# Side-chain replacements in a minibinder against a stonustoxin subunit beta-like protein

The starting design was a 71-residue minibinder, modelled with its strands lying against an aromatic surface of a stonustoxin subunit beta-like protein from Euacanthomorphacea. None of the binders was made or assayed, and all structures and binding effects are predictions.

Target sequence: KKKQNYRSQQFLFIPHVTNPSIHPAISSDFGFYLNVLIFSSCDELCVCSLSGCLVSEEGCASLASALTSNPSHLKELDLSYNHPGDSGVKLLWAGLKDPHWRLEALRVEPAGVQFLTPGLRKYSCQLTIDTNTVSRNLKLSEDNRKVTCVKELQSYPDHPDRFDYWYQLLCRTGLTGRCYWEVEWRGEVYISVSYRRIRRKGDSRDCWFGYNDHSWSLRCSDDVGYSVSHNNIVTRLSSSSVSNRVSVYVDCPAGILSFYRVSSDSLILLHTFNTKFTEPLIPGFGFWFSSGSSVFLC

Starting design: MNEERDERQIRRLQRELSAEVRRFFTENFDASEPPEVRPGYLLDGNIVTLPFMVIVGDQARHVPIKRRLKR

Here is the predicted structure of the unmutated complex.
């Protein structure tokens, strides 16, 4: 059928179907099976990205079977952030060595059964607070998973990486792929990402999450709601309600940073920054000079 | 103890300076919405820094004001 899938190159690039929010309603088996049928019938397809498309072991086996029965013009196949299984992947790797196939590049990692989960939570990352960065006005729980802004100064040792004016901290790991995390918050907090090189000492904007070109921030406030900031520009957000749980999604190569409020396990988009990230992103948390506000890493 | 005396002084300063800061930005900046002024404080010995976050339009400013506490 000419209309069907003549645009399978376009079909495969529509969404760069790695966007998790596009797939939550479609069963991995049904949606993937339909894509395999379209893929197998198009002679013009050179590049296919099914990254984050809920491809199961069965789906990958079906794809490998289709390519074995009808080798295509396909040169590149991206199956990252799926669960392709050993047998199907083995057949695809054999195709890279087979001179009758045109496949030149195959990506299958990261992989795992967790990537068969619909939605952004399959990209969940464990965050660890870098205790060398924590302001002395921020108290950590014993397990380092709750941060509370307190009046009593903490006796953390001097460190060049410690924020000494702004009530802020950074996590340890620089993110370079897809990552998702949720936090519970109280009071007034800043849920942020930053390049590691953000300034640590003094009262300059160059240290303040969201108020320089090294950082992006979501302000959550019981009193005033949500706003986002980057490079000293503040955008107030309209939301029908304020919830005590928010989440962050980054896709670093794609230049996507999105903030959500979480209500009854549903994600409601608050804002998306779309920009080029030139360095790994590091999660961070901040507070405006007030006691009692807190963040808990979920 | 000086702690309660310091706290009373700081709260008084926050109220008074918040009003002055709000008036200044209201009078000197043209925006459709009133300025948001949020106070804070940091104490170092008898010197208090009162940082204000002031948002007018789509711009935020950090306005630190220092005062000496009476002891």
């Amino acid at each position: 059928k000419k209309k069907q899938n003549y645009r399978s190159q376009q079909f495969l690039f529509i969404p760069h179907v790695t966007n998790p929010s596009i797939h939550p309603a479609i069963s991995s088996d049904f949606g993937f099976y339909l894509n395999v049928l379209i893929f197998s019938s198009c002679d013009e397809l050179c590049v296919c990205s099914l990254s984050g498309c809920l491809v199961s072991e069965e789906g990958c086996a079906s794809l490998a079977s289709a390519l074995t029965s009808n080798p295509s013009h396909l040169k590149e196949l991206d199956l990252s952030y799926n669960h392709p299984g050993d047998s199907g992947v083995k057949l695809l790797w054999a195709g890279l060595k087979d001179p009758h196939w045109r496949l030149e590049a195959l990506r299958v990692e990261p992989a795992g059964v967790q990537f068969l989960t619909p939605g952004l939570r399959k990209y969940s990352c464990q965050l660890t607070i870098d205790t060398n960065t924590v302001s002395r006005n921020l108290k950590l729980s014993e397990d380092n998973r709750k941060v509370t802004c307190v009046k009593e100064l903490q006796s953390y040792p001097d460190h060049p990486d410690r924020f000494d004016y702004w009530y802020q901290l950074l996590c340890r790991t620089g993110l370079t792929g897809r990552c998702y995390w949720e936090v519970e918050w109280r009071g007034e907090v800043y849920i942020s990402v930053s390049y590691r090189r953000i300034r640590r000492k003094g009262d300059s904007r160059d240290c303040w999450f969201g108020y320089n070109d090294h950082s992006w921030s979501l302000r959550c406030s019981d009193d005033v709601g949500y706003s986002v900031s980057h490079n000293n520009i503040v955008t107030r957000l309209s939301s029908s309600s304020v919830s005590n749980r928010v989440s962050v999604y980054v896709d670093c190569p794609a230049g996507i940073l999105s903030f959500y409020r979480v209500s009854s396990d549903s994600l409601i988009l608050l804002h998306t920054f779309n920009t080029k990230f030139t360095e790994p992103l590091i999660p961070g948390f901040g507070f405006w000079f007030s006691s009692g506000s807190s963040v808990f890493l979920c | 103890m000086n702690e309660e005396r310091d706290e009373r002084q700081i709260r008084r300063l926050q109220r008074e300076l918040s009003a002055e800061v709000r008036r200044f930005f209201t009078e000197n900046f043209d925006a459709s919405e009133p300025p948001e002024v949020r106070p804070g404080y940091l104490l170092d010995g008898n010197i208090v820094t009162l940082p204000f976050m002031v948002i007018v339009g789509d711009q935020a400013r950090h306005v630190p004001i220092k005062r000496r506490l009476k002891r």

On the binder's first strand, Glu36 formed a salt bridge with target Arg219, while Arg38 and Pro39 engaged target Trp288. Binder Leu42, on the second strand, rested against target Tyr165, Tyr167 and Phe289. From the third strand, Pro51 and Met53 together covered target Trp208, Trp288 and Phe289. A loop and the fourth strand completed the interface, with binder Asp58, Gln59, Ala60 and His62 meeting target Val234, Asn232, Tyr211 and Tyr165, respectively. Each step altered the binder and was compared with the parent, the best design up to that point.

1. His62→Arg was predicted to diminish binding sharply. In the parent, this fourth-strand histidine hydrogen-bonded to target Tyr165 and nestled among Tyr165, Trp166, Asp203 and Trp208. The variant could not be placed reliably on the target. A compact, polar ring probably suited this largely aromatic site better than a long, charged chain, even with an aspartate nearby.

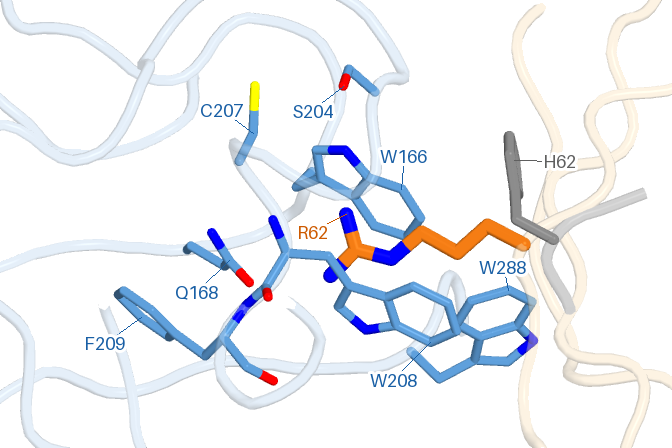
His62→Arg overlaid on the parent's pose, with the old side chain in gray, the new one in orange and target residues, including Trp166, Trp208 and Trp288, in blue. Throughout, dashed lines are the polar contacts of just the one model drawn; the discussion ignores those that don't recur across predictions.

2. Gly40→Asn underperformed badly in silico. The loop glycine had only grazed target Trp288 and Phe289, yet no dependable binding arrangement emerged with asparagine. Glycine allows backbone angles that most residues resist and takes up little room, so the loop may have needed its flexibility or its small size.

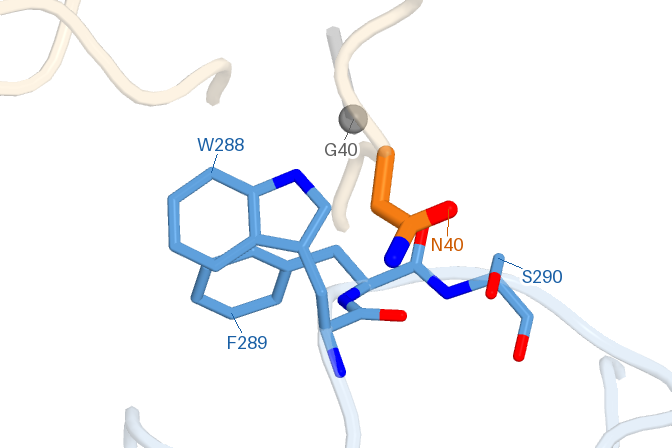
Gly40→Asn overlaid on the parent's pose, beside target Trp288, Phe289 and Ser290.

3. With Tyr41→Leu and Phe52→Glu together, predicted binding was greatly reduced. Binder Tyr41, in a loop, had lightly touched target Tyr167 and Phe289, and third-strand Phe52 had brushed target Trp288. The variant's placement was uncertain. Removing two rings and adding a charge may have disturbed the binder's own packing, but neither replacement could be blamed individually.

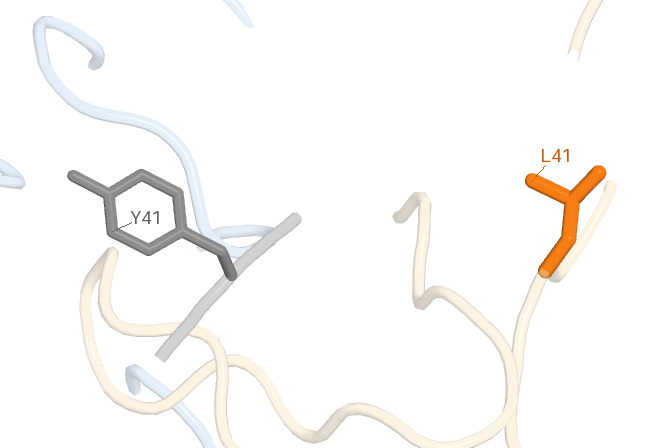
Tyr41→Leu overlaid on the parent's pose, with no target residue close enough to draw.

4. Arg38→Asn was expected to hurt binding, so the starting design remained the parent. The arginine had formed salt bridges with target Glu188 and Asp223, packed against Glu188 and Trp288, and made a backbone hydrogen bond with Trp288, although it lay near the like charge of target Arg219. Asparagine yielded no trustworthy pose, leaving it unclear whether charge, packing or strand geometry accounted for the loss.

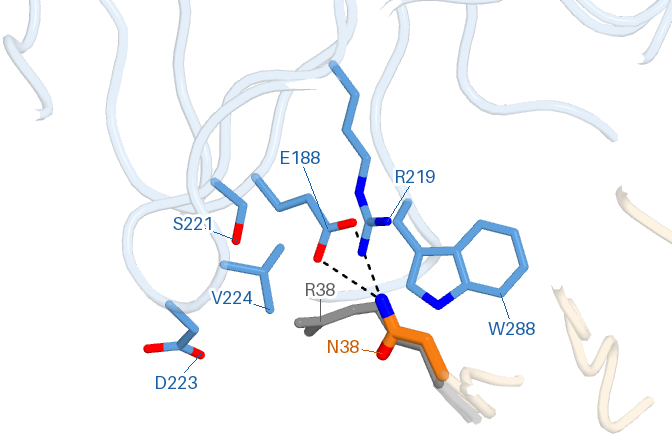
Arg38→Asn among target residues including Glu188, Arg219, Asp223 and Trp288.

5. Arg61→Tyr outperformed the parent in silico and was carried forward. The fourth-strand arginine had made only glancing contact with target Trp208, and the tyrosine made no persistent contact with the target. The contacts therefore did not explain the gain, though tyrosine's preference for strands may have steadied the binder.

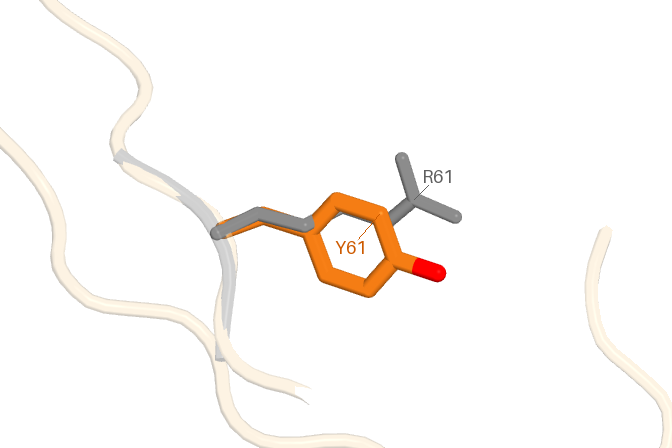
Arg61→Tyr, with no target residue near enough to show.

6. Leu42→Lys was predicted to boost binding, and this variant became the parent. Like the leucine, the lysine lay against target Tyr165 and Phe289, but it also hydrogen-bonded to target Asn137. Its hydrocarbon stem apparently preserved the packing on the rings while its amino group reached a polar partner that leucine could not use.

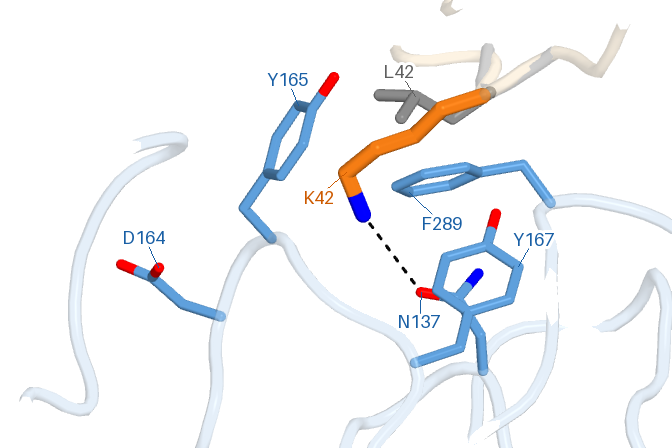
Leu42→Lys with target Asn137, Asp164, Tyr165, Tyr167 and Phe289.

7. Combining Lys42→His with Phe52→Val reduced predicted binding by a wide margin. The histidine hydrogen-bonded to target Tyr167 but gave up the lysine's bond to Asn137 and its packing against Tyr165 and Phe289. Binder Val52, like the phenylalanine, merely skimmed target Trp288. The contacts lost at position 42 offered one explanation, but this was also the second large setback involving Phe52, and the two effects could not be separated.

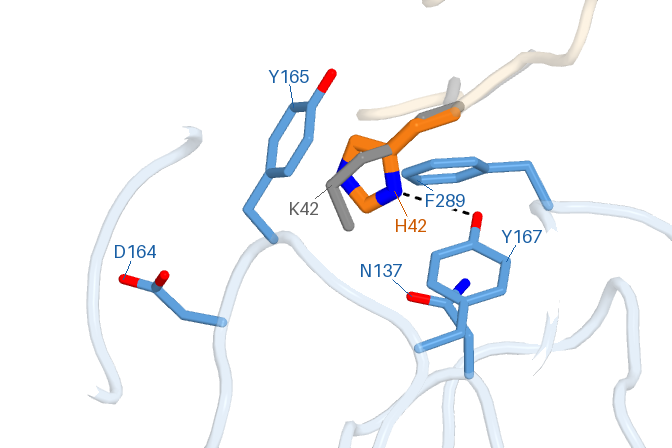
Lys42→His near target Asn137, Tyr165, Tyr167 and Phe289.

8. The pair Glu7→Asp and Thr49→Asp underperformed in silico. On the binder's first helix, the shorter acid kept the salt bridge to target Lys151, and third-strand position 49 remained in marginal contact with target Tyr165. Elsewhere, binder Lys42 lost its hydrogen bond to target Asn137. The cost may thus have been indirect, and either replacement could have caused it.

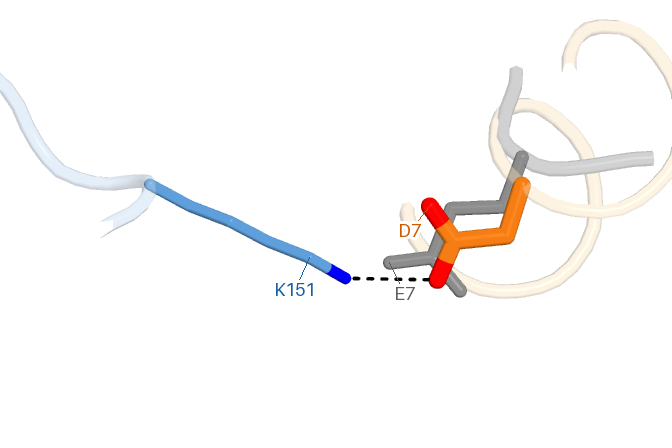
Glu7→Asp opposite target Lys151.

9. Met53→Val was predicted to diminish binding. The valine still sat against target Trp208 and Trp288, but three polar links disappeared: the salt bridge from binder Arg38 to target Glu188, the backbone bond from binder Tyr41 to target Phe289, and the bond from binder Lys42 to target Asn137. Arg38 also came to rest against target Arg219. The short, branched side chain may have reached the tryptophans only by shifting how the binder sat.

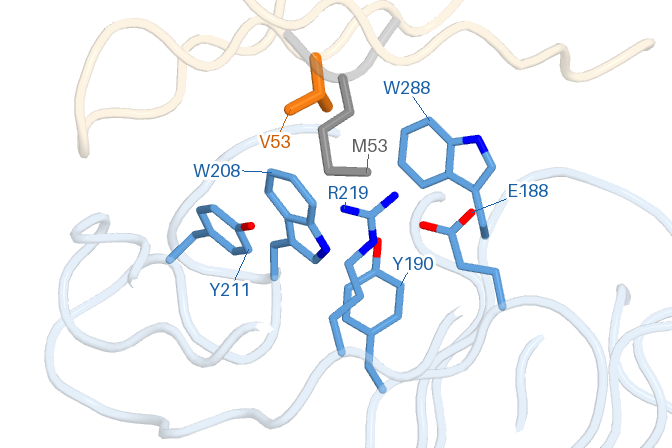
Met53→Val with target residues including Glu188, Trp208, Arg219 and Trp288.

10. Predicted binding was reduced by Gly57→Asp. The loop glycine had just reached target Arg236, but the aspartate found no lasting partner, despite its complementary charge. Neighbouring binder Asp58 also lost its packing against target Ile233. Adding a side chain here plausibly altered the shape of the loop.

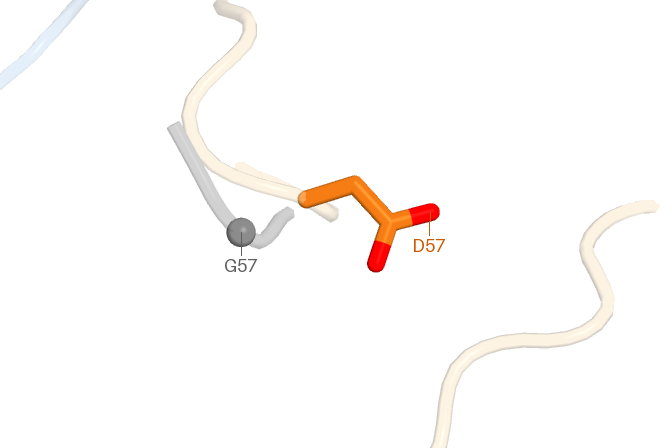
Gly57→Asp, with no target residue within drawing range.

11. Arg38→Thr and Asp58→Asn together were expected to help binding, and both were kept. Threonine gave up the salt bridge to target Glu188 but retained the packing and backbone bond with Trp288, and it hydrogen-bonded to target Arg219, where two positive charges had previously been close. Binder Asn58 kept the backbone pairing with target Val234 while losing contact with Ile233, and binder Gln59 gained a bond to the backbone of target Asn232. Relief of repulsion and the new bonds may have contributed, although neither replacement was examined alone.

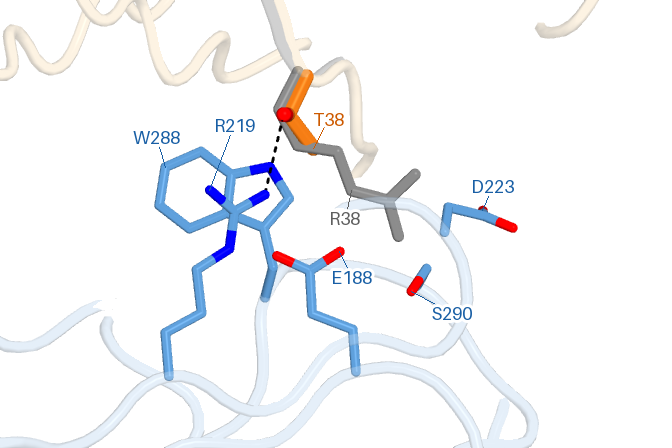
Arg38→Thr beside target Glu188, Arg219, Asp223 and Trp288.

12. Tyr41→Gln with Gly57→Tyr underperformed the new parent in silico. The glutamine preserved the backbone pairing with target Phe289 and added a backbone hydrogen bond with Tyr167. Binder Tyr57, however, had no stable contact where glycine had made a backbone bond with target Arg236, and binder Gln59 lost its link to target Asn232. This was consistent with a preference for glycine at position 57, as in step 10, though the loss of Tyr41 may also have mattered.

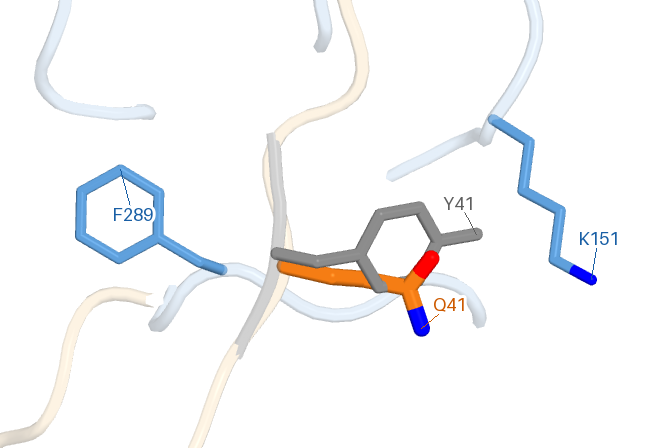
Tyr41→Gln with target Lys151 and Phe289.

13. Thr38→Arg and Met53→Leu left predicted binding essentially unchanged, and the parent was retained. The arginine formed salt bridges with target Glu188 and Asp223 and packed against Glu188 and Trp288, but it lacked the threonine's hydrogen bonds and again brought positive charge near Arg219. Leucine covered target Trp208 and Trp288 as methionine had, and binder Asn58 gained contact with target Ile233. Either both replacements were tolerated or their effects offset each other.

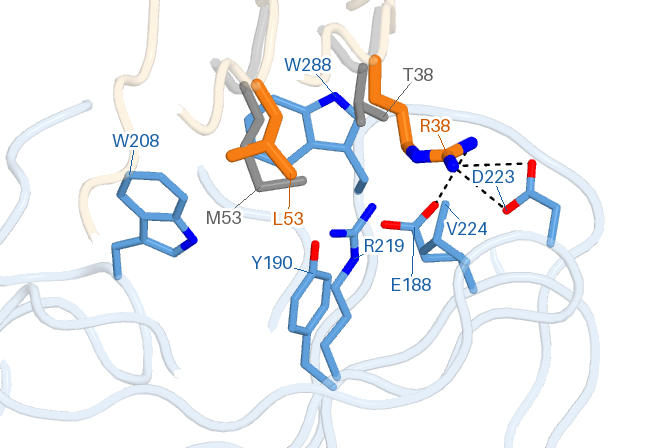
Thr38→Arg and Met53→Leu among target residues including Glu188, Trp208, Arg219, Asp223 and Trp288.

14. Ala31→Ser made no appreciable difference to predicted binding and was not adopted. Neither residue held a contact with the target from this loop, so the added hydroxyl presumably had nothing to offer the interface.

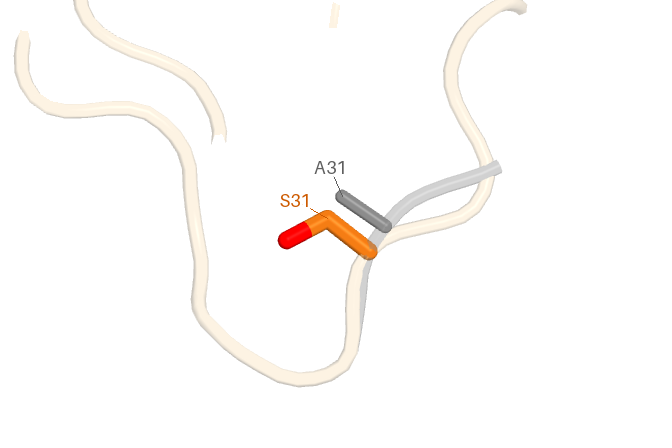
Ala31→Ser, with no target residue close enough to appear.

The best design was the one from step 11, carrying Arg38→Thr, Leu42→Lys, Asp58→Asn and Arg61→Tyr. It far outperformed the starting design in silico, and its interface was modelled with confidence.

Final design: MNEERDERQIRRLQRELSAEVRRFFTENFDASEPPEVTPGYKLDGNIVTLPFMVIVGNQAYHVPIKRRLKR

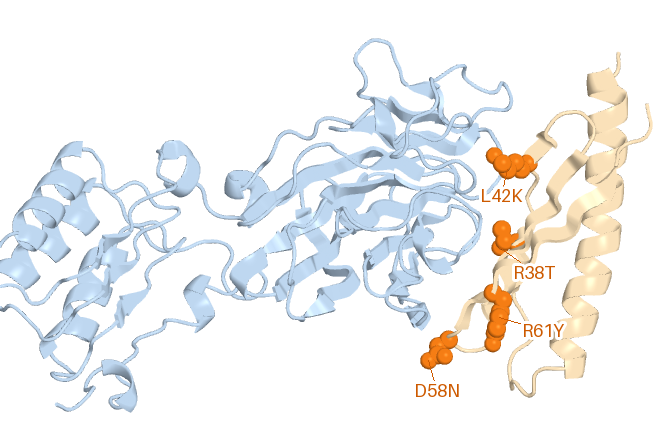
The whole final complex, with the target in pale blue, the binder in pale orange and the side chains that differ from the start as orange spheres.

Overall, the predictions favoured a binder that covered the target's aromatic residues and hydrogen-bonded around them. At binder position 62, histidine suited the site formed by target Tyr165, Trp166, Asp203 and Trp208. At position 42, lysine combined packing on target rings with a bond to Asn137. Position 53 called for a hydrophobic side chain with enough reach for target Trp208 and Trp288, namely methionine or perhaps leucine. Position 38 accommodated threonine bonded to target Arg219, or arginine paired with the nearby acids. Tyr61 was favoured without a steady contact, and Asn58 was adopted only as part of a pair. Salt bridges from binder Glu7 to target Lys151 and from binder Glu36 to target Arg219 and Arg236 supported the final interface, as did backbone bonds with target Val234, Trp288 and Phe289.

The predictions argued against arginine at binder position 62, asparagine at 38, valine at 53 and the larger residues tried in place of Gly40 and Gly57. Replacing binder Tyr41 or Phe52, or introducing His42, Asp7 or Asp49, also warranted caution, although that evidence came only from paired replacements.